Fitting a helical minibinder to the surface of a sporulation protein

A binder that covers a broad, largely nonpolar surface must match its shape while accommodating the polar groups scattered across it. The site considered here, on the Stage 0 sporulation protein A homolog from Eubacteriales, poses this problem with aliphatic and aromatic side chains interspersed with lysines, serines and backbone groups.

The target sequence, which may be one domain of the protein, is: MRILICDDDLSITQSLSQIIKTYFNKKKVNNLDIITFNDGDSLLSDKSQKDIVFLDVEMPGFDGIYVGNELKKQNESVIIFIVTSYLEYLDAAMRFHVFRYLSKPIDKRKR

The starting minibinder, 89 residues long, is: MSKFRKKVEKLLEELIELMKKLGVSEEAIKKPKAFIRAASEALGKNVKNSKDEENRKTLKFFEEFHIEILRSEVARLKEILEEQEEEEQ

A model of the two together, with the target as the first chain:
Amino acid sequence: MRILICDDDLSITQSLSQIIKTYFNKKKVNNLDIITFNDGDSLLSDKSQKDIVFLDVEMPGFDGIYVGNELKKQNESVIIFIVTSYLEYLDAAMRFHVFRYLSKPIDKRKR
Amino acid sequence: MSKFRKKVEKLLEELIELMKKLGVSEEAIKKPKAFIRAASEALGKNVKNSKDEENRKTLKFFEEFHIEILRSEVARLKEILEEQEEEEQ
């Protein structure tokens, strides 16, 4: 199974890749092929099968609708997770600084 | 509706309520809501249609992963809202 992570921030692609690897290693799943991309053009130009895509739509010049449509042409069953949806939710809050955030697959051991 | 989809919808309702309490407009909620639902539908279809048992098990773990992400987002928004209320005291 092939997992693609597309974000222009290296710290985010590294962190999310590690979260996924750690989570699935605990489940004894070893058939994951994780590949990272720093821009939408390199993601779409990749010829590999795309089963699951973690996609940052806040990258400059990035048309998420266009990219999503192109990914579905390559694989109708592609599963797309939006990495930055949380930050989009908070933009209207006016009281919070917009920040990049990674959703963790496992809750924090403590609050 | 599957057990997985019911869990997603319950968490999505909680998430939307929290976003509204934080001042997120209905317009700003539409896109994230649609993305979460689309991911859930695609996961469910892939589990149903998978003929490879190893791949199906992996996809079921992605359903669990998706649920854990949503739970984490709900918890985080609750924490932010709680901090906001403390600052207003």
């Amino acid at each position: 199974m092939r997992i693609l992570i597309c974000d222009d921030d290296l710290s985010i692609t590294q962190s999310l890749s590690q979260i996924i690897k750690t989570y699935f290693n605990k489940k004894k799943v070893n058939n994951l092929d994780i590949i990272t991309f720093n821009d939408g053009d390199s993601l779409l130009s990749d010829k590999s099968q795309k089963d699951i895509v973690f996609l940052d739509v806040e990258m400059p010049g990035f048309d998420g609708i266009y990219v999503g449509n192109e990914l579905k042409k390559q694989n109708e069953s592609v599963i797309i997770f939006i990495v930055t949806s949380y930050l989009e939710y908070l933009d209207a809050a006016m009281r919070f600084h917009v920040f990049r955030y990674l959703s963790k697959p496992i809750d924090k051991r403590k609050r | 509706m599957s057990k997985f989809r019911k869990k997603v919808e319950k968490l999505l309702e909680e998430l939307i309520e929290l976003m509204k309490k934080l001042g997120v407009s209905e317009e700003a909620i539409k896109k994230p809501k649609a993305f979460i639902r689309a991911a859930s539908e695609a996961l469910g279809k892939n589990v149903k249609n998978s003929k490879d048992e190893e791949n199906r098990k992996t996809l079921k773990f992605f359903e669990e992963f998706h649920i854990e992400i949503l739970r984490s987002e709900v918890a985080r928004l609750k924490e932010i809202l709680e901090e906001q209320e403390e600052e207003e005291q």

All structures are computed, and each verdict rests on a prediction of interface quality, with no affinity measured. The binder initially meets the target through its second and third helices. Every mutation is in the binder, and each design is made from, and compared with, the best design so far.

The first design combines F62Y and E79R in helix 3. Phe62 sits among the target's Met1, Ile3, Phe24, Ile52, Phe54 and Phe81, whereas Glu79 has no stable partner. The predicted effect is strongly negative, and no reliable binding arrangement emerges. Burying a hydroxyl in such oily surroundings is a plausible cost, although the charge reversal may contribute.

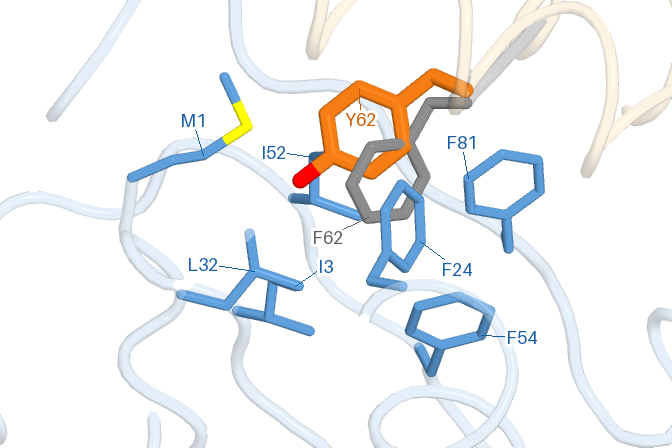
F62Y overlaid on the earlier pose, with the old side chain gray, the new one orange and target residues, including Ile3, Phe24 and Phe54, blue. These views use one predicted model apiece and draw its polar contacts as dashes; the discussion ignores those that don't recur across predictions.

In helix 2, A42Q lengthens an alanine that rests against the target's Ile79. This mutation is predicted to be advantageous and is carried forward. Gln42 retains that contact, reaches target Ser77 and hydrogen-bonds to target Lys72 as the binder shifts. Glutamine probably suits this boundary because its methylenes can cover nonpolar surface while its amide meets a polar partner.

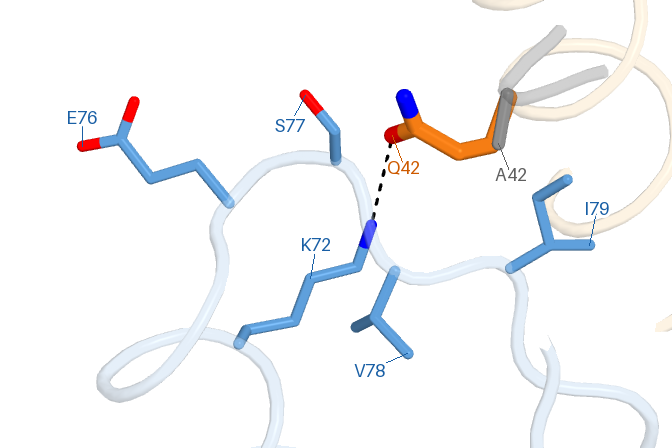
A42Q beside target Lys72, Ser77 and Ile79.

The next design pairs P32L, at a helix 2 proline that grazes target Ser85 and Tyr89, with T58K, at a helix 3 threonine lying against target Met1 and Val29. It is expected to be a much weaker binder. The complex cannot be modelled with confidence, perhaps because lysine brings charge to a nonpolar contact or because replacing proline reshapes the helix.

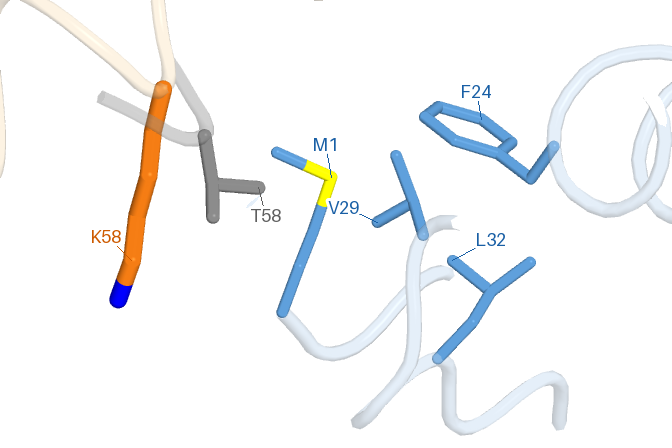
T58K with target Met1, Phe24, Val29 and Leu32.

L77K alone changes a helix 3 leucine that has no consistent target contact at this stage. The mutation is predicted to be severely damaging, leaving no dependable pose. Direct contacts do not explain this, though the leucine may support the binder's own fold.

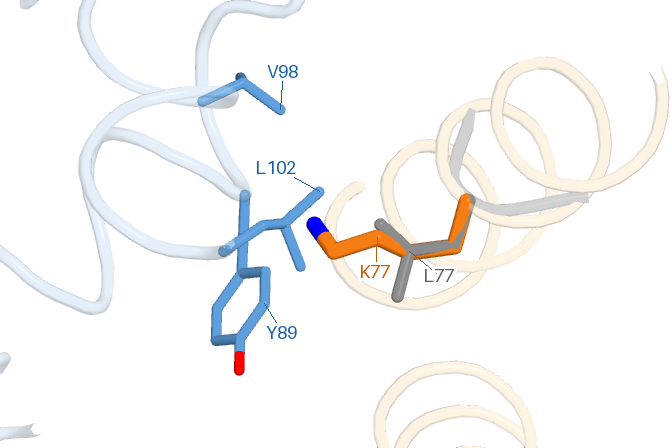
L77K superimposed on the earlier pose, near target Tyr89, Val98 and Leu102.

F35L, L43N and F65M are introduced together. In helix 2, Phe35 touches target Ile65 and Ile82, and Leu43 touches target Ile79; in helix 3, Phe65 meets target Ile19, Ile20 and Tyr23. The predicted effect is large and negative. No convincing complex forms in the model, which may reflect the combined loss of aromatic and aliphatic surface, but no single mutation can be blamed.

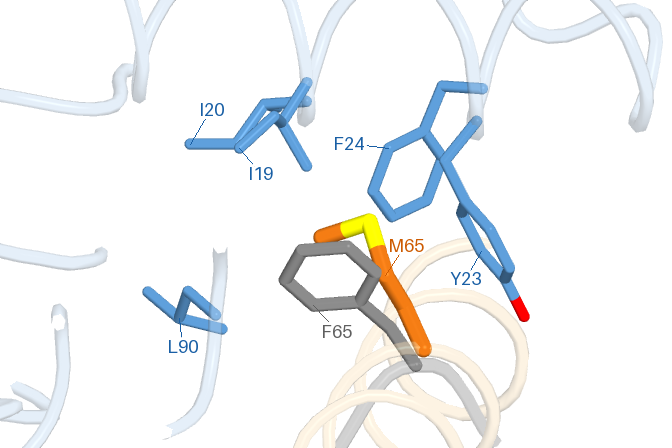
F65M placed on the earlier pose beside target Ile19, Ile20 and Tyr23.

N46Y replaces a helix 2 asparagine that hydrogen-bonds to the backbone of target Ser77 and leans on target Ile79. A far weaker binder is expected, and its placement is uncertain. A bulky ring probably cannot reproduce the short amide's approach to the backbone.

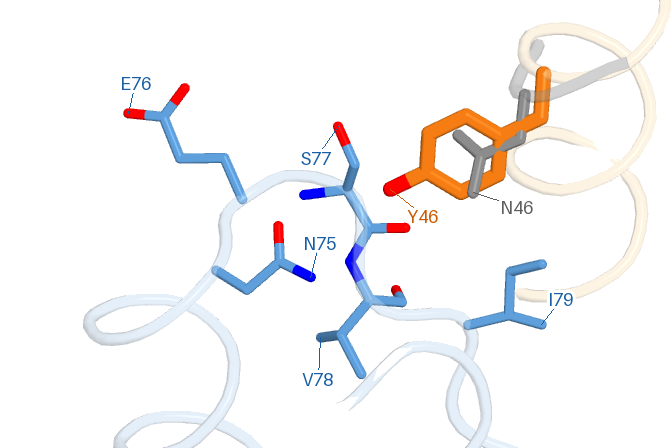
N46Y overlaid on the earlier pose, with target Glu76, Ser77 and Ile79.

Another design carries K31R, E54Q and F62L. Lys31 in helix 2 lacks a regular partner, Glu54 in helix 3 brushes target Asn31, and Phe62 nestles among target Ile3, Phe24, Ile52 and Phe54. The combination is predicted to be highly damaging and yields no trustworthy pose. Together with the tyrosine design, this suggests a preference for phenylalanine at binder position 62, although neither design isolates it.

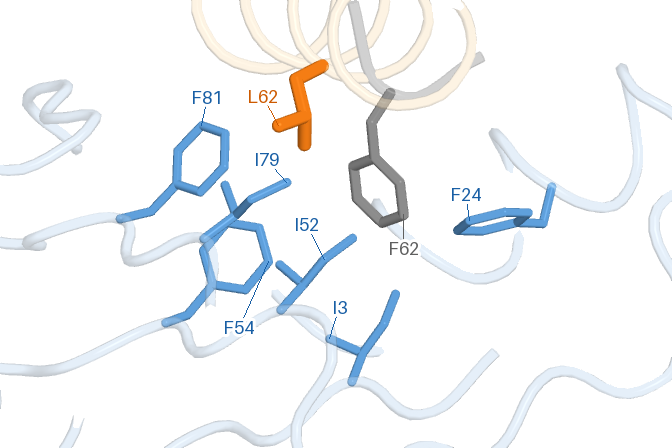
F62L among target Ile3, Phe24, Ile52 and Phe54.

K57R and E73D preserve charge at two helix 3 positions with no persistent target contacts. The predicted effect is positive, and both are retained. The binder repositions, with Arg57 hydrogen-bonding to the backbone of target Lys27 and Asp73 both touching and hydrogen-bonding to target Tyr86. Binder Lys31 and Phe35 also gain contact with target Val57. Altered reach and geometry seem to matter, though either mutation could be responsible.

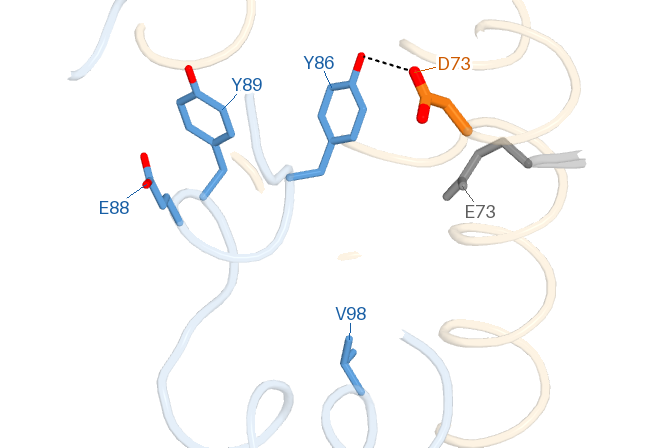
E73D with target Tyr86, Glu88 and Tyr89.

H66Y, I80M and Q84F all lie in helix 3. His66 contacts target Phe81, Ile80 only skims target Leu90, and Gln84 has no settled partner. This design is expected to be a stronger binder and becomes the best design so far. Tyr66 stays against target Phe81, Met80 meets target Val98 and Leu102, and Phe84 covers target Met94 and His97. The shared gain plausibly comes from extending nonpolar contact along the helix.

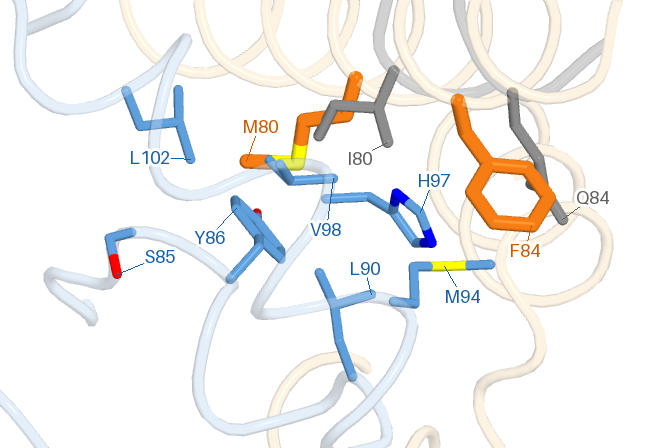
I80M and Q84F near target Met94, His97, Val98 and Leu102.

Q42L, L59M and D73Y alter, respectively, the glutamine bonded to target Lys72, a helix 3 leucine on target Met1, and the aspartate bonded to target Tyr86. Together they are predicted to be very damaging. With no reliable structure to inspect, disruption of those hydrogen bonds is only a possible explanation.

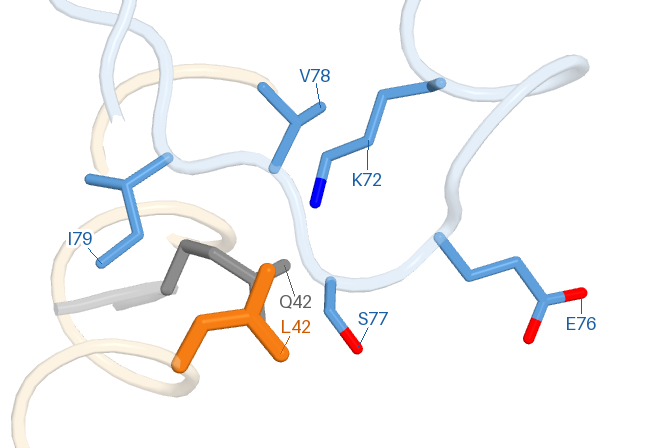
Q42L alongside target Lys72, Ser77 and Ile79.

F65N, I69A and R76Y change the middle of helix 3. Phe65 now spans target Ile19, Ile20, Tyr23, Phe24 and Phe54, while Ile69 and Arg76 lightly touch target Phe54 and Ser85, respectively. Here the predicted effect is negative. In a shifted pose, Asn65 keeps only target Tyr23, Ala69 grazes target Phe99 and Tyr76 reaches target Met94. The new contacts apparently fail to compensate for the lost phenyl ring.

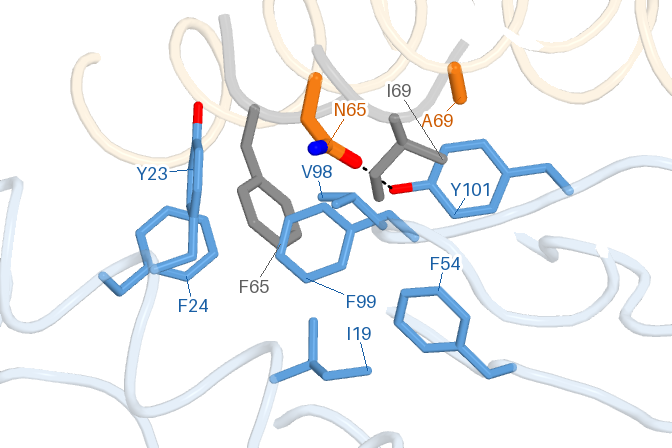
F65N and I69A with target Ile19, Tyr23, Phe54 and Phe99.

T58G removes the threonine side chain that rests on target Met1. The result is expected to be a much weaker binder. Gly58 scarcely reaches target Met1 and Phe24, the pose moves, and binder Lys31 loses its salt bridge to target Glu58. Glycine may both leave a gap and loosen the helix; the earlier lysine design is also consistent with a need for a compact side chain.

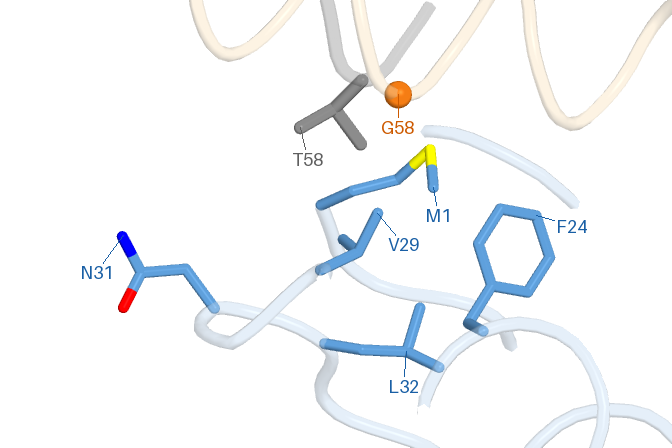
T58G near target Met1, Phe24 and Val29.

E17S changes a helix 1 residue without lasting target contact, and the accompanying F35N replaces a ring set against target Val57, Ile65, Ile80 and Ile82. The pair is predicted to be damaging. Of those partners, Asn35 retains only Ile82, while Ser17 remains unengaged. A small polar amide probably covers this aliphatic patch poorly, although an effect of the serine cannot be excluded.

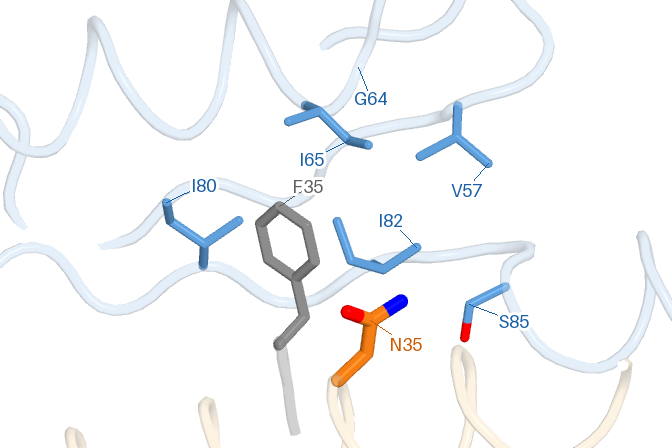
F35N amid target Val57, Ile65, Ile80 and Ile82.

L15I and L59Y replace a helix 1 leucine that brushes target Tyr86 and the helix 3 leucine on target Met1. They are predicted to be tolerated, with essentially no change, and are not kept. Ile15 settles against target Tyr86, and Tyr59 adds target Ile52 and Ile79. Losses elsewhere, including the salt bridge to target Glu58, may offset these gains.

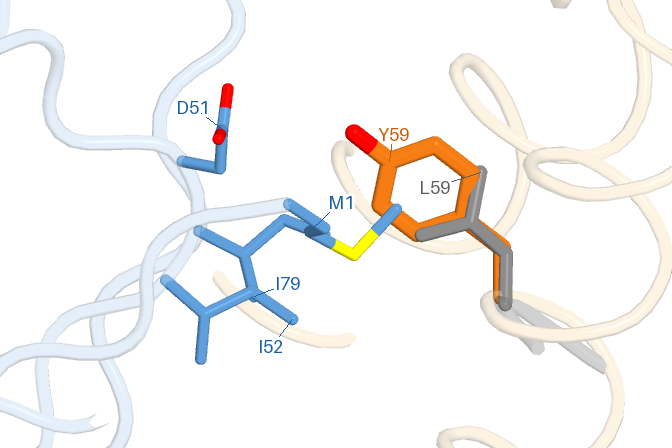
L59Y with target Met1, Ile52 and Ile79.

Near the binder's C terminus, E83A and E88Q remove two negative charges. Glu83 lies against target Tyr101, whereas Glu88 has no steady partner. The pair is predicted to be advantageous and is adopted. Ala83 fits against target Val98 and Tyr101 and makes a backbone hydrogen bond with target His97, while Gln88 just reaches target Met94. Binder Glu82 and Glu86 also gain contact with target Tyr101, suggesting that reduced bulk or charge lets the helix approach more closely.

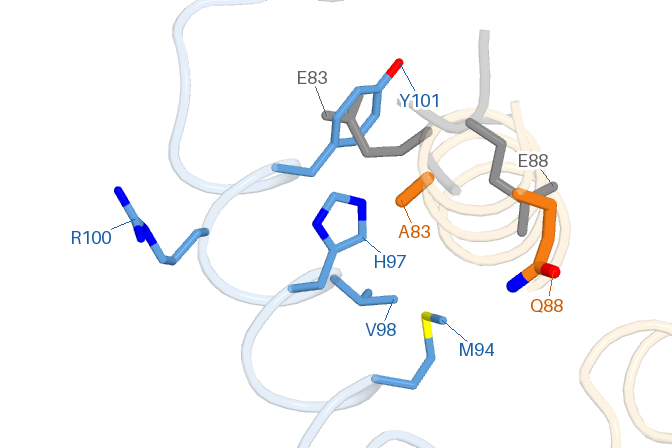
E83A and E88Q beside target Met94, His97, Val98 and Tyr101.

L22I and Q42M change a helix 1 leucine at the fringe of target Leu90 and the glutamine that engages target Lys72, Ser77 and Ile79. The predicted effect is strongly negative, with no credible pose. Methionine, like leucine, lacks glutamine's amide. Yet the starting alanine lacks it too and still gives a modelled complex, so side-chain shape or the accompanying mutation may also matter.

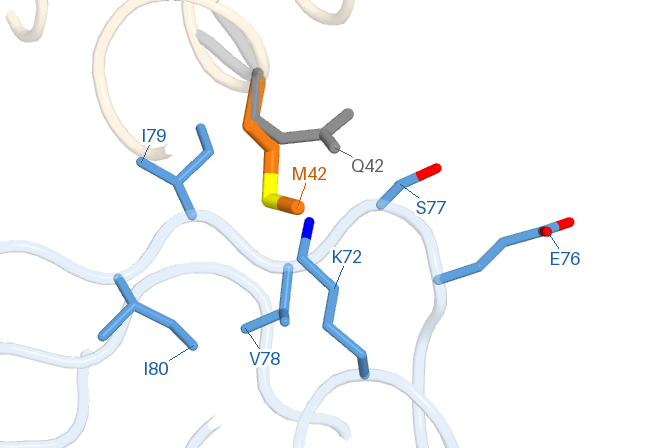
Q42M laid over the earlier pose, with target Lys72, Ser77 and Ile79.

The best design overall carries A42Q, K57R, H66Y, E73D, I80M, E83A, Q84F and E88Q. Its interface is confidently modelled, and it is expected to be a much stronger binder than the starting design.

Its sequence is: MSKFRKKVEKLLEELIELMKKLGVSEEAIKKPKAFIRAASEQLGKNVKNSKDEENRRTLKFFEEFYIEILRSDVARLKEMLEAFEEEQQ

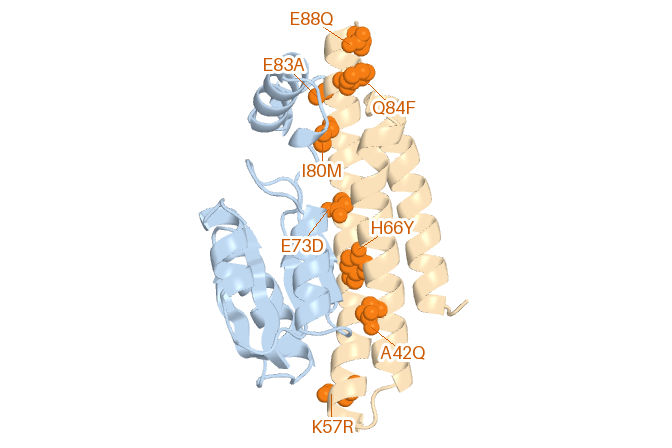
The whole final complex, with the target pale blue, the binder pale orange and side chains that differ from the start as orange spheres.

The predictions favor an aromatic core, with binder Phe35 on target Val57, Ile65 and Ile82, binder Phe62 among target Ile3, Phe24 and Phe54, and binder Phe65 against target Ile19 and Tyr23. Around it, they favor polar side chains of suitable reach: binder Gln42 for target Lys72, Asn46 and Arg57 for the target backbone, and Asp73 for target Tyr86. Toward the end of helix 3, they favor nonpolar Met80 and Phe84 around a small Ala83, facing the target surface from Met94 to Tyr101. Many of these preferences rest on combined mutations and remain inferences.

The predictions also favor keeping the binder's compact Thr58 and nonpolar Leu77, which touches target Tyr86 in the final model. They argue most directly against a bulky ring at binder position 46, glycine at 58 and lysine at 77, and more tentatively against making the core phenylalanines smaller or more polar, or exchanging Gln42 for a large nonpolar residue.